The binder covered a helix and the edge of an adjoining β-sheet on YdaF, a putative ribosomal N-acetyltransferase from Actinomycetes. Neither the structures nor the effects described here were measured, as all came from computation.

Target sequence, possibly one domain of the protein: MTRASRKLIDWAFGVRGMHRVEWLASSANKRSVAVAERLGMTREGVLREAYPYRGKRHDEEIWAVLAPEWRKRQG

Starting sequence of the 86-residue minibinder: DDDDEAELRAKTVTIVDDDGETYTFSFVYDKNGNLRYFSMVDDDGVKIYVFAEGARPPKKVTYDPNLKLDEPVKELLDILRDALNQ

The two are predicted to dock like this:
């Protein structure tokens, strides 16, 4: 997932000139949260009990990276 | 400004990797053919949203299976198909 996500972000910012990428995952999805961390995203918030799952509600984390931030990392 | 909301058109594309995991993309274009934003949702409920500068979430989107994705988007999908099958 990390490699594919890096390619998506590179395309969005470098090829298509887009500005912001958001990544939302349940806080219980540790693999997905770890991908956002490895991509260098910023956690902008925790949406309390926003993710319904099998009769329970988990928090949802919102992570983001901006085009200028990503460009600095490239170089 | 608001007149363009009824003309936002979207197409959904699903990629299935070799492990059977699905990734559903939605590409949303304005009436001029500009990509306003796109999204991805996977089987685990992870959501990615990608926004052009100045884009806001649309109030109304028409799904059009005949919408032609532009060549850079088609290239992205090919890149992602390859990367997801590594």
């Amino acid at each position: 997932m990390t490699r594919a996500s890096r390619k998506l972000i590179d395309w969005a910012f470098g090829v298509r000139g887009m500005h912001r990428v958001e990544w939302l995952a349940s806080s219980a999805n540790k693999r997905s949260v770890a991908v956002a961390e490895r991509l260098g995203m910023t956690r902008e918030g925790v949406l309390r009990e926003a993710y319904p799952y099998r009769g329970k509600r988990h928090d949802e984390e919102i992570w983001a990276v901006l085009a200028p931030e990503w460009r600095k990392r490239q170089g | 400004d608001d007149d363009d909301e009824a003309e936002l058109r979207a197409k959904t594309v699903t990629i299935v990797d070799d492990d059977g995991e699905t990734y559903t993309f939605s590409f949303v274009y304005d009436k001029n053919g500009n990509l306003r934003y796109f999204s991805m949702v996977d089987d685990d409920g992870v959501k990615i949203y990608v926004f052009a500068e100045g884009a806001r979430p649309p109030k109304k989107v028409t799904y059009d299976p005949n919408l032609k994705l532009d060549e850079p988007v088609k290239e992205l999908l090919d890149i992602l198909r390859d990367a997801l099958n590594q």

In the starting model, the binder's fourth strand paired through its backbone with target residues H19 to L24. Its second helix lay along target A4, K7, L8 and W11, and F38, on its third strand, reached target L8, W11 and M18. Each candidate was made from, and compared with, the best design so far, called the parent sequence. All changes were in the binder.

The first candidate combined L35K and A83M. Loop residue L35 had rested against target R16 and M18, and helical A83 against target A4 and K7. The pair was predicted to impair binding and was dropped. M83 additionally reached target R3, but K35 placed a positive charge beside target R16, so repulsion was a plausible cause.

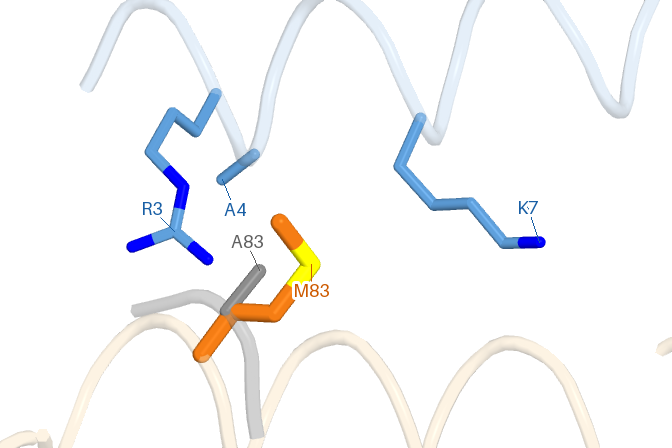
A83M is shown with target R3, A4 and K7, with the old side chain in gray, the new one in orange and target residues in blue, as in the other close-ups. Only one of the repeated predictions is pictured each time, with dashes for its possible hydrogen bonds; the text counts only contacts that most of the models share.

Y49H and V50W altered the pairing strand, where Y49 had lain on target L24 and V50 on target M18 and V21. The calculation strongly disfavored this candidate. H49 kept the backbone bond to target E22 but lost the contact with L24, while W50 extended to target L8 and A12. The large indole may have crowded the space between the target's helix and strand.

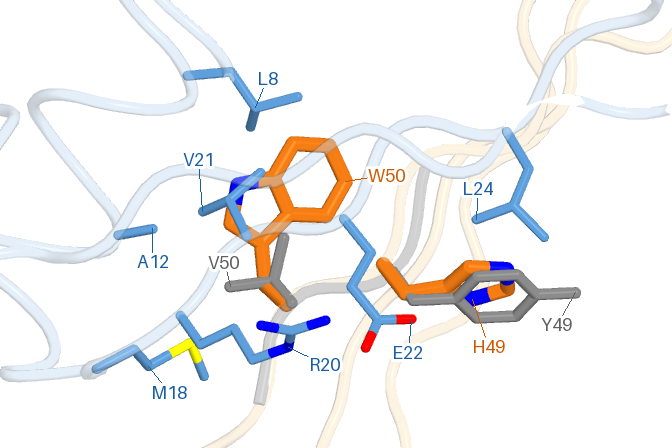
V50W and Y49H are shown with target L8, A12, M18, R20, V21, E22 and L24.

V46M replaced a strand residue touching target W23, and A52K a loop residue that only grazed target M18 and H19. Both were predicted to be tolerated, though without a gain they were not kept. M46 added target A25 and K52 settled against target M18, apparently to little effect.

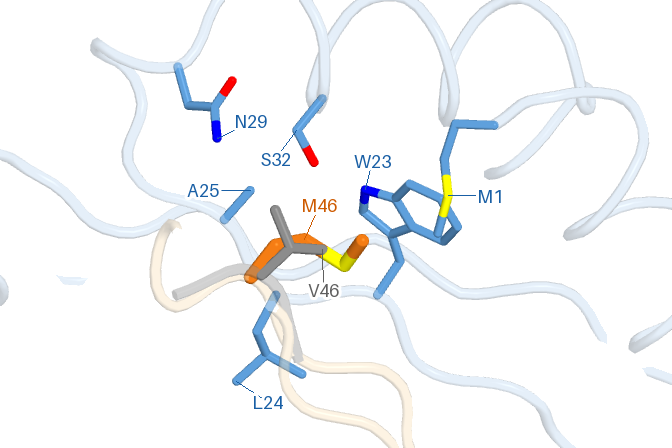
V46M is shown with target M1, W23, L24, A25, N29 and S32.

Next came E53P and P72Q. Loop residue E53 had scarcely reached target H19, and P72, in the second helix, had made a backbone hydrogen bond to target W11. Together they were predicted to improve binding, and both entered the parent sequence. P53 lay against target M18 and H19, and binder A52 now met M18. Q72 kept the backbone bond, touched target V15 and hydrogen-bonded to target R16. A stiffer loop or the added polar contact could have been responsible.

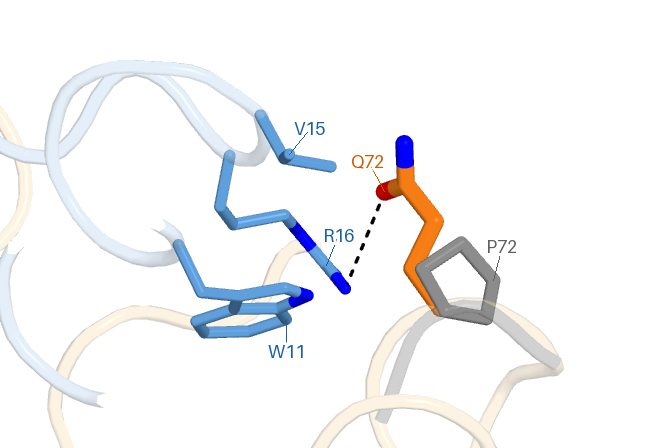
P72Q is shown with target W11, V15 and R16.

L35A, F51I and Q72Y were tested together. L35 had covered target R16 and M18, strand residue F51 had lain over target E22, and Q72 had bonded to R16. Binding was predicted to weaken greatly. I51 preserved the strand pairing, but A35 was almost out of contact and Y72 lacked the bond to R16. Uncovering target R16 and M18 probably contributed.

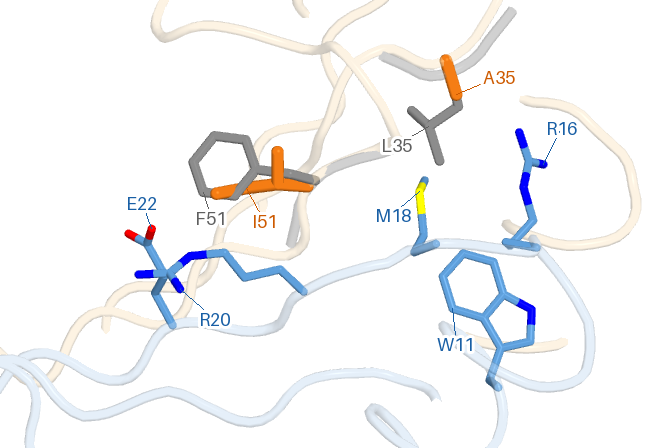
F51I and L35A are shown with target W11, R16, M18, R20 and E22.

F51Y was paired with Q86N. F51 had bonded through its backbone to target H19 and R20, while terminal Q86 only brushed target R3 in the parent sequence. Predicted binding was essentially unchanged, and neither was retained. Y51 held the same bonds and also leaned on R20, suggesting that either aromatic ring suited this position.

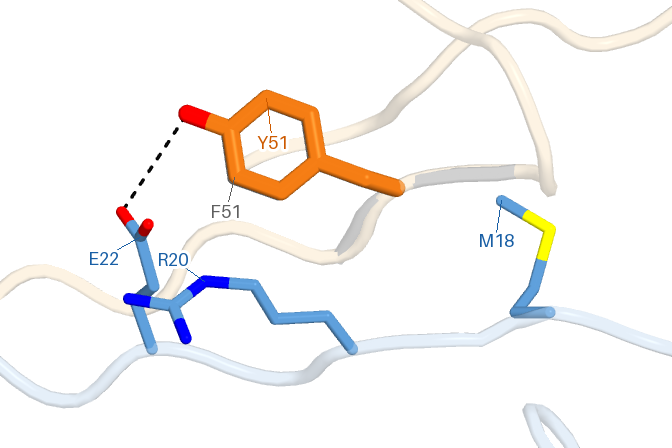
F51Y is shown with target M18, R20 and E22.

F51Y, over target E22, was also combined with E5D, at a first-helix position with no steady target contact. The calculation favored neither candidate nor parent, and the parent stayed. D5 remained off the interface, and Y51 formed a hydrogen bond to target E22 that brought no evident benefit, perhaps because water competed for it.

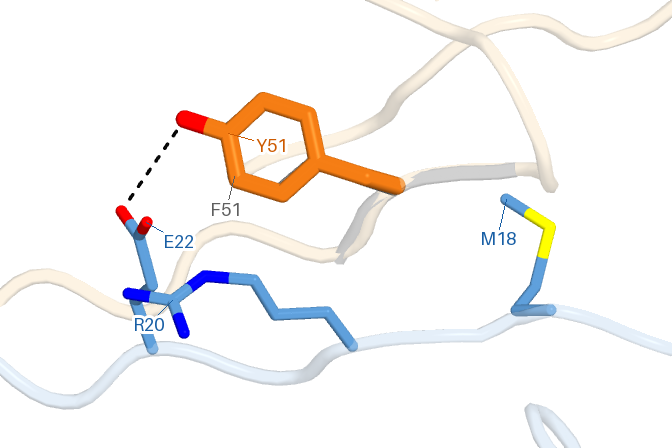
F51Y, from the candidate with E5D, is shown with target M18, R20 and E22.

A6K, P58S and K60D changed one first-helix residue and two loop residues, none in steady contact with the target. The set was predicted to be advantageous, and all three were carried forward. The new residues also stayed clear of the target, so the contacts did not explain the gain.

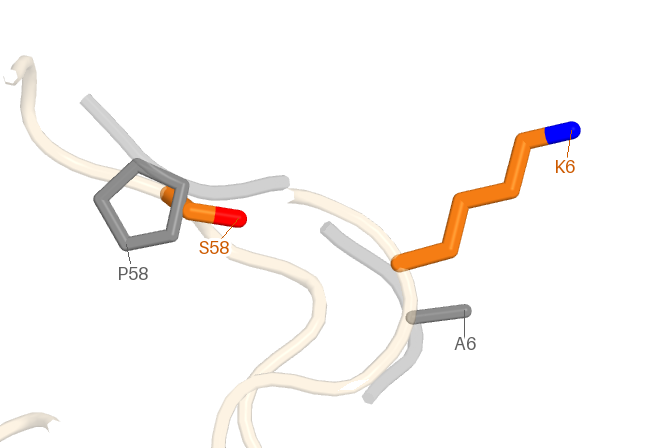
A6K and P58S are shown, with no target residue close enough to be drawn.

F25R, A52R and V73A followed. Strand residue F25 had grazed target L8, A52 had touched target M18, and helical V73 had rested on target W11. These changes were predicted to be severely damaging. R25 had no steady contact, R52 and A73 retained only faint ones, and binder F38 lost target M18. Thinner cover on W11 and a charge in place of F25 may both have disturbed the hydrophobic interface.

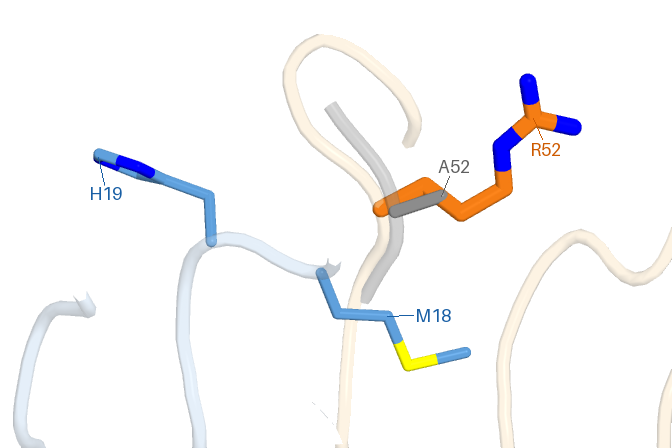
A52R is shown with target M18 and H19.

In the candidate with F25H, P53V and L76F, the old residues had been near target L8, on target H19 and on target W11, respectively. It was disfavored by the calculation. H25 was out of contact, V53 still met H19, and F76 reached both L8 and W11. However, binder Q72 lost its backbone bond to W11 and I79 left target K7, as though the larger ring had displaced the binder helix.

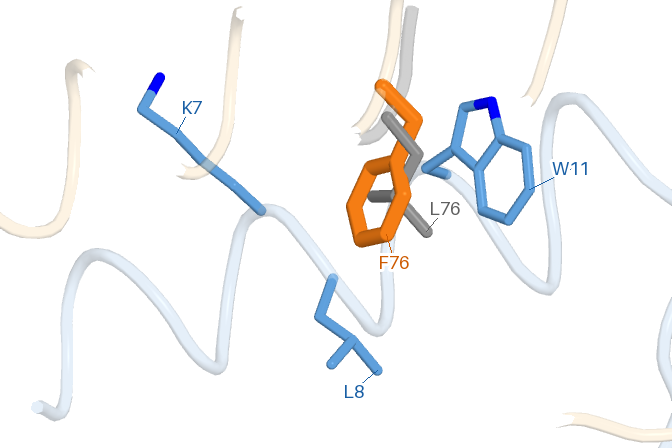
L76F is shown with target K7, L8 and W11.

Y23S and Y29L, on the second strand, accompanied A83E. Y23 had touched target M1, Y29 had skimmed target R16, and A83 had faced target A4 and K7. No clear shift in binding was predicted, and the changes were set aside. S23 and L29 made no steady contacts, whereas E83 formed salt bridges with target R3 and K7. Either the gains offset the losses or these peripheral contacts mattered little.

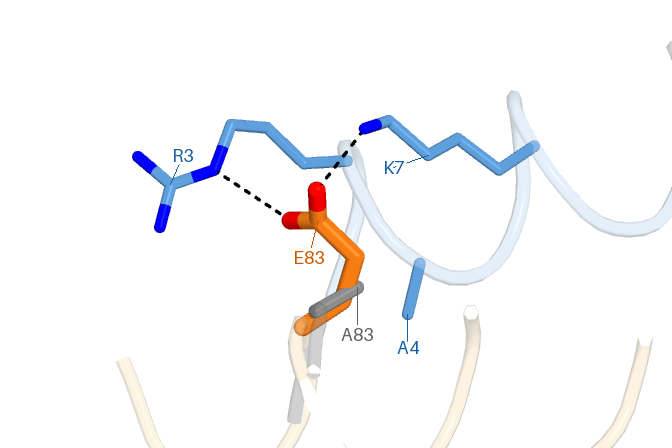
A83E is shown with target R3, A4 and K7.

I48F, A52F and Q72D replaced residues contacting target W23, target M18, and target W11, V15 and R16, respectively. They were predicted to impair binding substantially. F48 reached target L8 and D72 formed a salt bridge with R16, but binder K47 lost its salt bridge to target E60 and F51 its backbone bond to target H19. The added bulk may have strained the strand pairing.

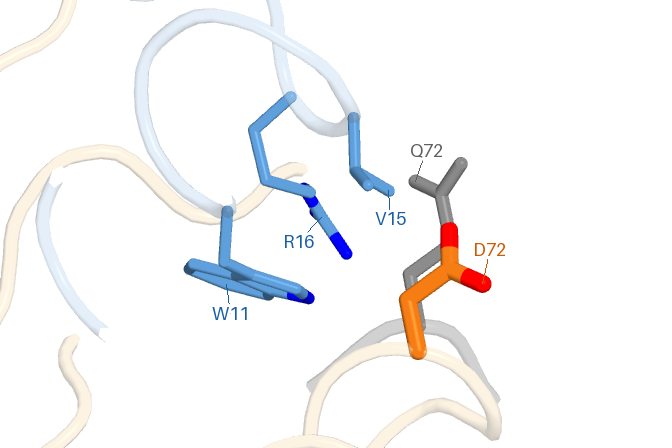
Q72D is shown with target W11, V15 and R16.

Another candidate carried D44Y, I79E and A83T. The backbone of loop residue D44 had bonded to target Y51, and helical I79 and A83 had both touched target K7. The changes were predicted to be neutral and were not adopted. Y44 kept the bond, which needed no particular side chain. E79 formed a salt bridge and T83 a hydrogen bond with K7, so this end of the helix seemed to accept polar partners without rewarding them.

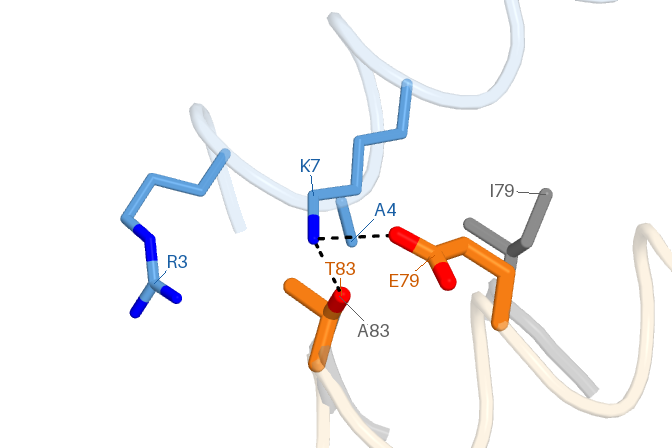
A83T and I79E are shown with target R3, A4 and K7.

Q72P restored the original residue in place of the glutamine contacting target V15 and R16, while L84F enlarged a residue on target A4. The candidate was predicted to bind about as well as the parent sequence, which was kept. P72 retained only the backbone bond to target W11, and F84 stayed on A4. Unless F84 compensated, the glutamine's contacts were dispensable, hinting that E53P mattered more in the earlier gain.

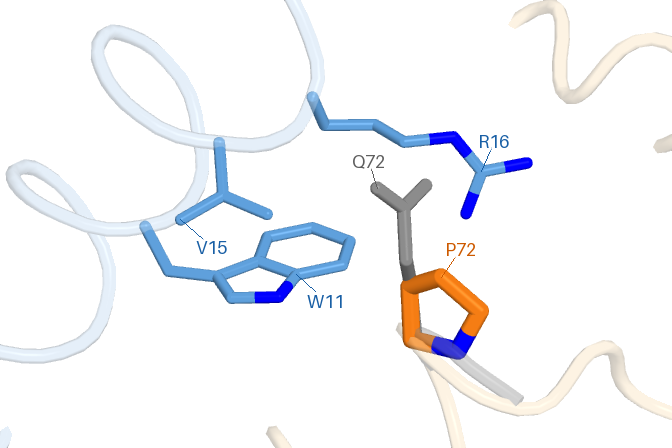
Q72P is shown with target W11, V15 and R16.

L35N and G45A affected the leucine on target R16 and M18 and a strand glycine that had hardly touched target L24 and Y51. This combination was predicted to weaken binding. N35 hydrogen-bonded to R16 but gave up the nonpolar contacts, and A45 met target Y51 while binder D44 lost its bond there. A polar bond seemed a poor substitute for leucine, although the added methyl may also have interfered.

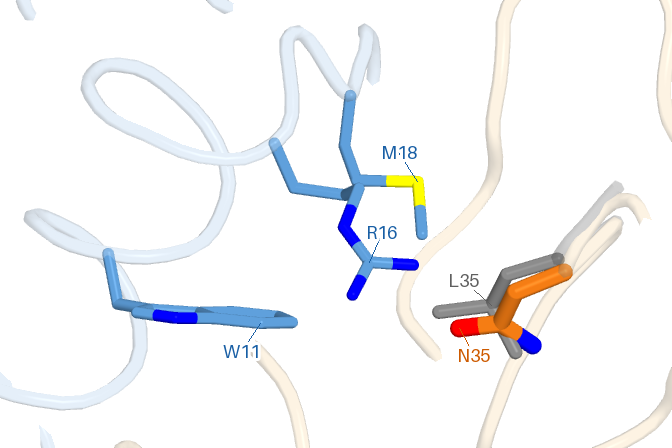
L35N is shown with target W11, R16 and M18.

F51E removed the ring lying over target R20 and E22, and I79W enlarged the residue on target K7. A large loss of binding was predicted. W79 additionally reached target R3. E51 bonded to the backbone of target H19 and R20, but its backbone pairing with H19 disappeared, as did the contacts of binder A52 and P53. An acid near target E22 probably unsettled this end of the strand.

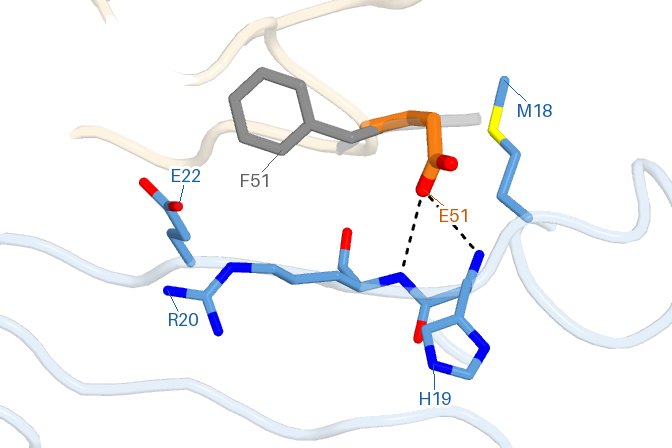
F51E is shown with target M18, H19, R20 and E22.

V50Y was joined by Q72T. V50 had sat on target M18 and V21, and Q72 on target W11, V15 and R16. The calculation disfavored the pair. Y50 reached target L8, I9 and A12 but left M18, and T72 kept only a hydrogen bond to R16. As with tryptophan, a large ring at position 50 appeared to fit poorly despite touching more of the target.

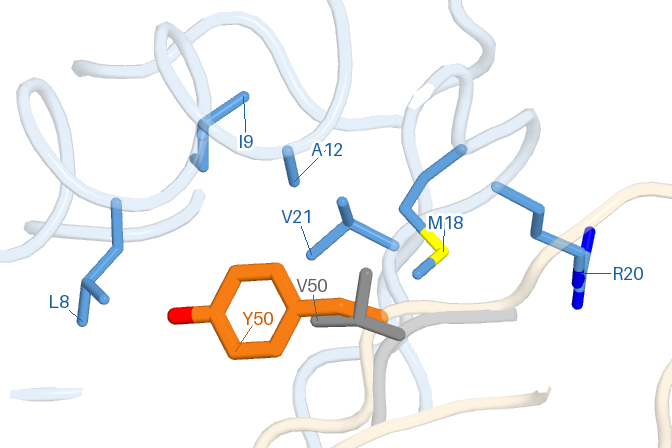
V50Y is shown with target L8, I9, A12, M18, R20 and V21.

Y49F and Q72M altered the tyrosine on target L24 and the glutamine bonded to target R16. They were predicted to be tolerated but no better, and were not kept. F49 reproduced the tyrosine's contacts, and M72 lay against target V15 and R16, suggesting that neither the hydroxyl nor the amide was required.

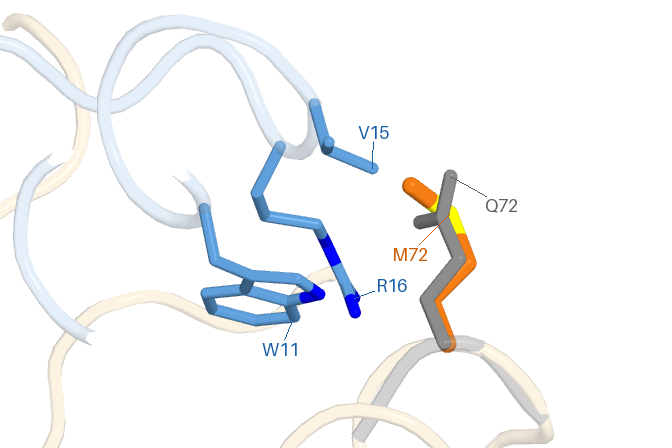
Q72M is shown with target W11, V15 and R16.

F38D, Y49L and L76I replaced residues resting on target L8, W11 and M18, on target L24, and on target W11, respectively. The set was predicted to be highly damaging. L49 and I76 kept their contacts, but D38 made only marginal ones, and the salt bridge from binder K47 to target E60 was lost. Putting a short, charged side chain in the hydrophobic center was the likeliest cause, though it was not tested alone.

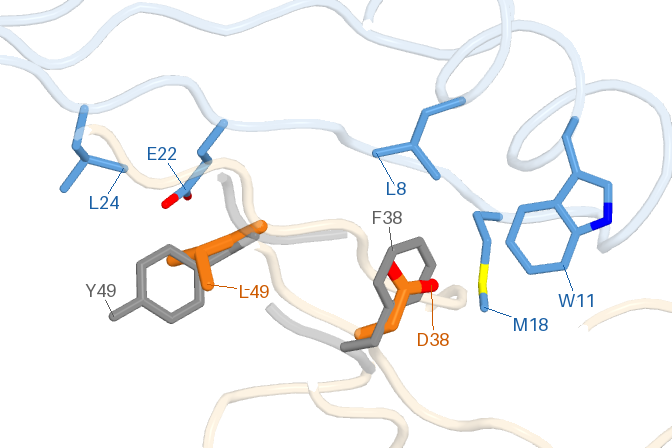
Y49L and F38D are shown with target L8, W11, M18, E22 and L24.

The best design carried A6K, E53P, P58S, K60D and P72Q. It was predicted to bind far better than the starting design, and its interface was modelled with confidence.

Final sequence: DDDDEKELRAKTVTIVDDDGETYTFSFVYDKNGNLRYFSMVDDDGVKIYVFAPGARPSKDVTYDPNLKLDEQVKELLDILRDALNQ

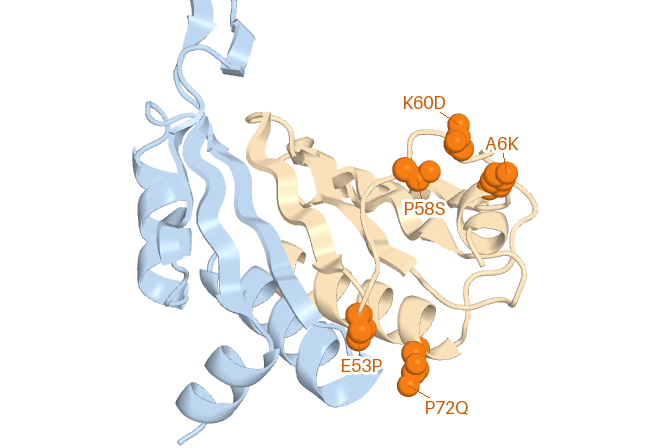
The final complex is shown with the target in pale blue, the binder in pale orange and the side chains that differ from the start as orange spheres.

Because every candidate combined changes, preferences at single positions remained inferences. The predictions favored a binder strand paired with target H19 to L24, carrying a small hydrophobic residue at position 50, phenylalanine or tyrosine at 49 and 51, and proline at 53 in the following loop. They also favored nonpolar cover for target L8, W11 and M18, supplied by binder L35, F38, V73 and L76. Position 72 accepted glutamine, methionine or proline, and positions 79 and 83 accepted polar residues, although salt bridges to target R3 and K7 brought no net predicted gain. The changes to avoid were those found in disfavored candidates: large rings at 48, 50 or 76, charges at 25, 35, 38 or 51, and smaller or polar replacements for the side chains covering target W11 and M18.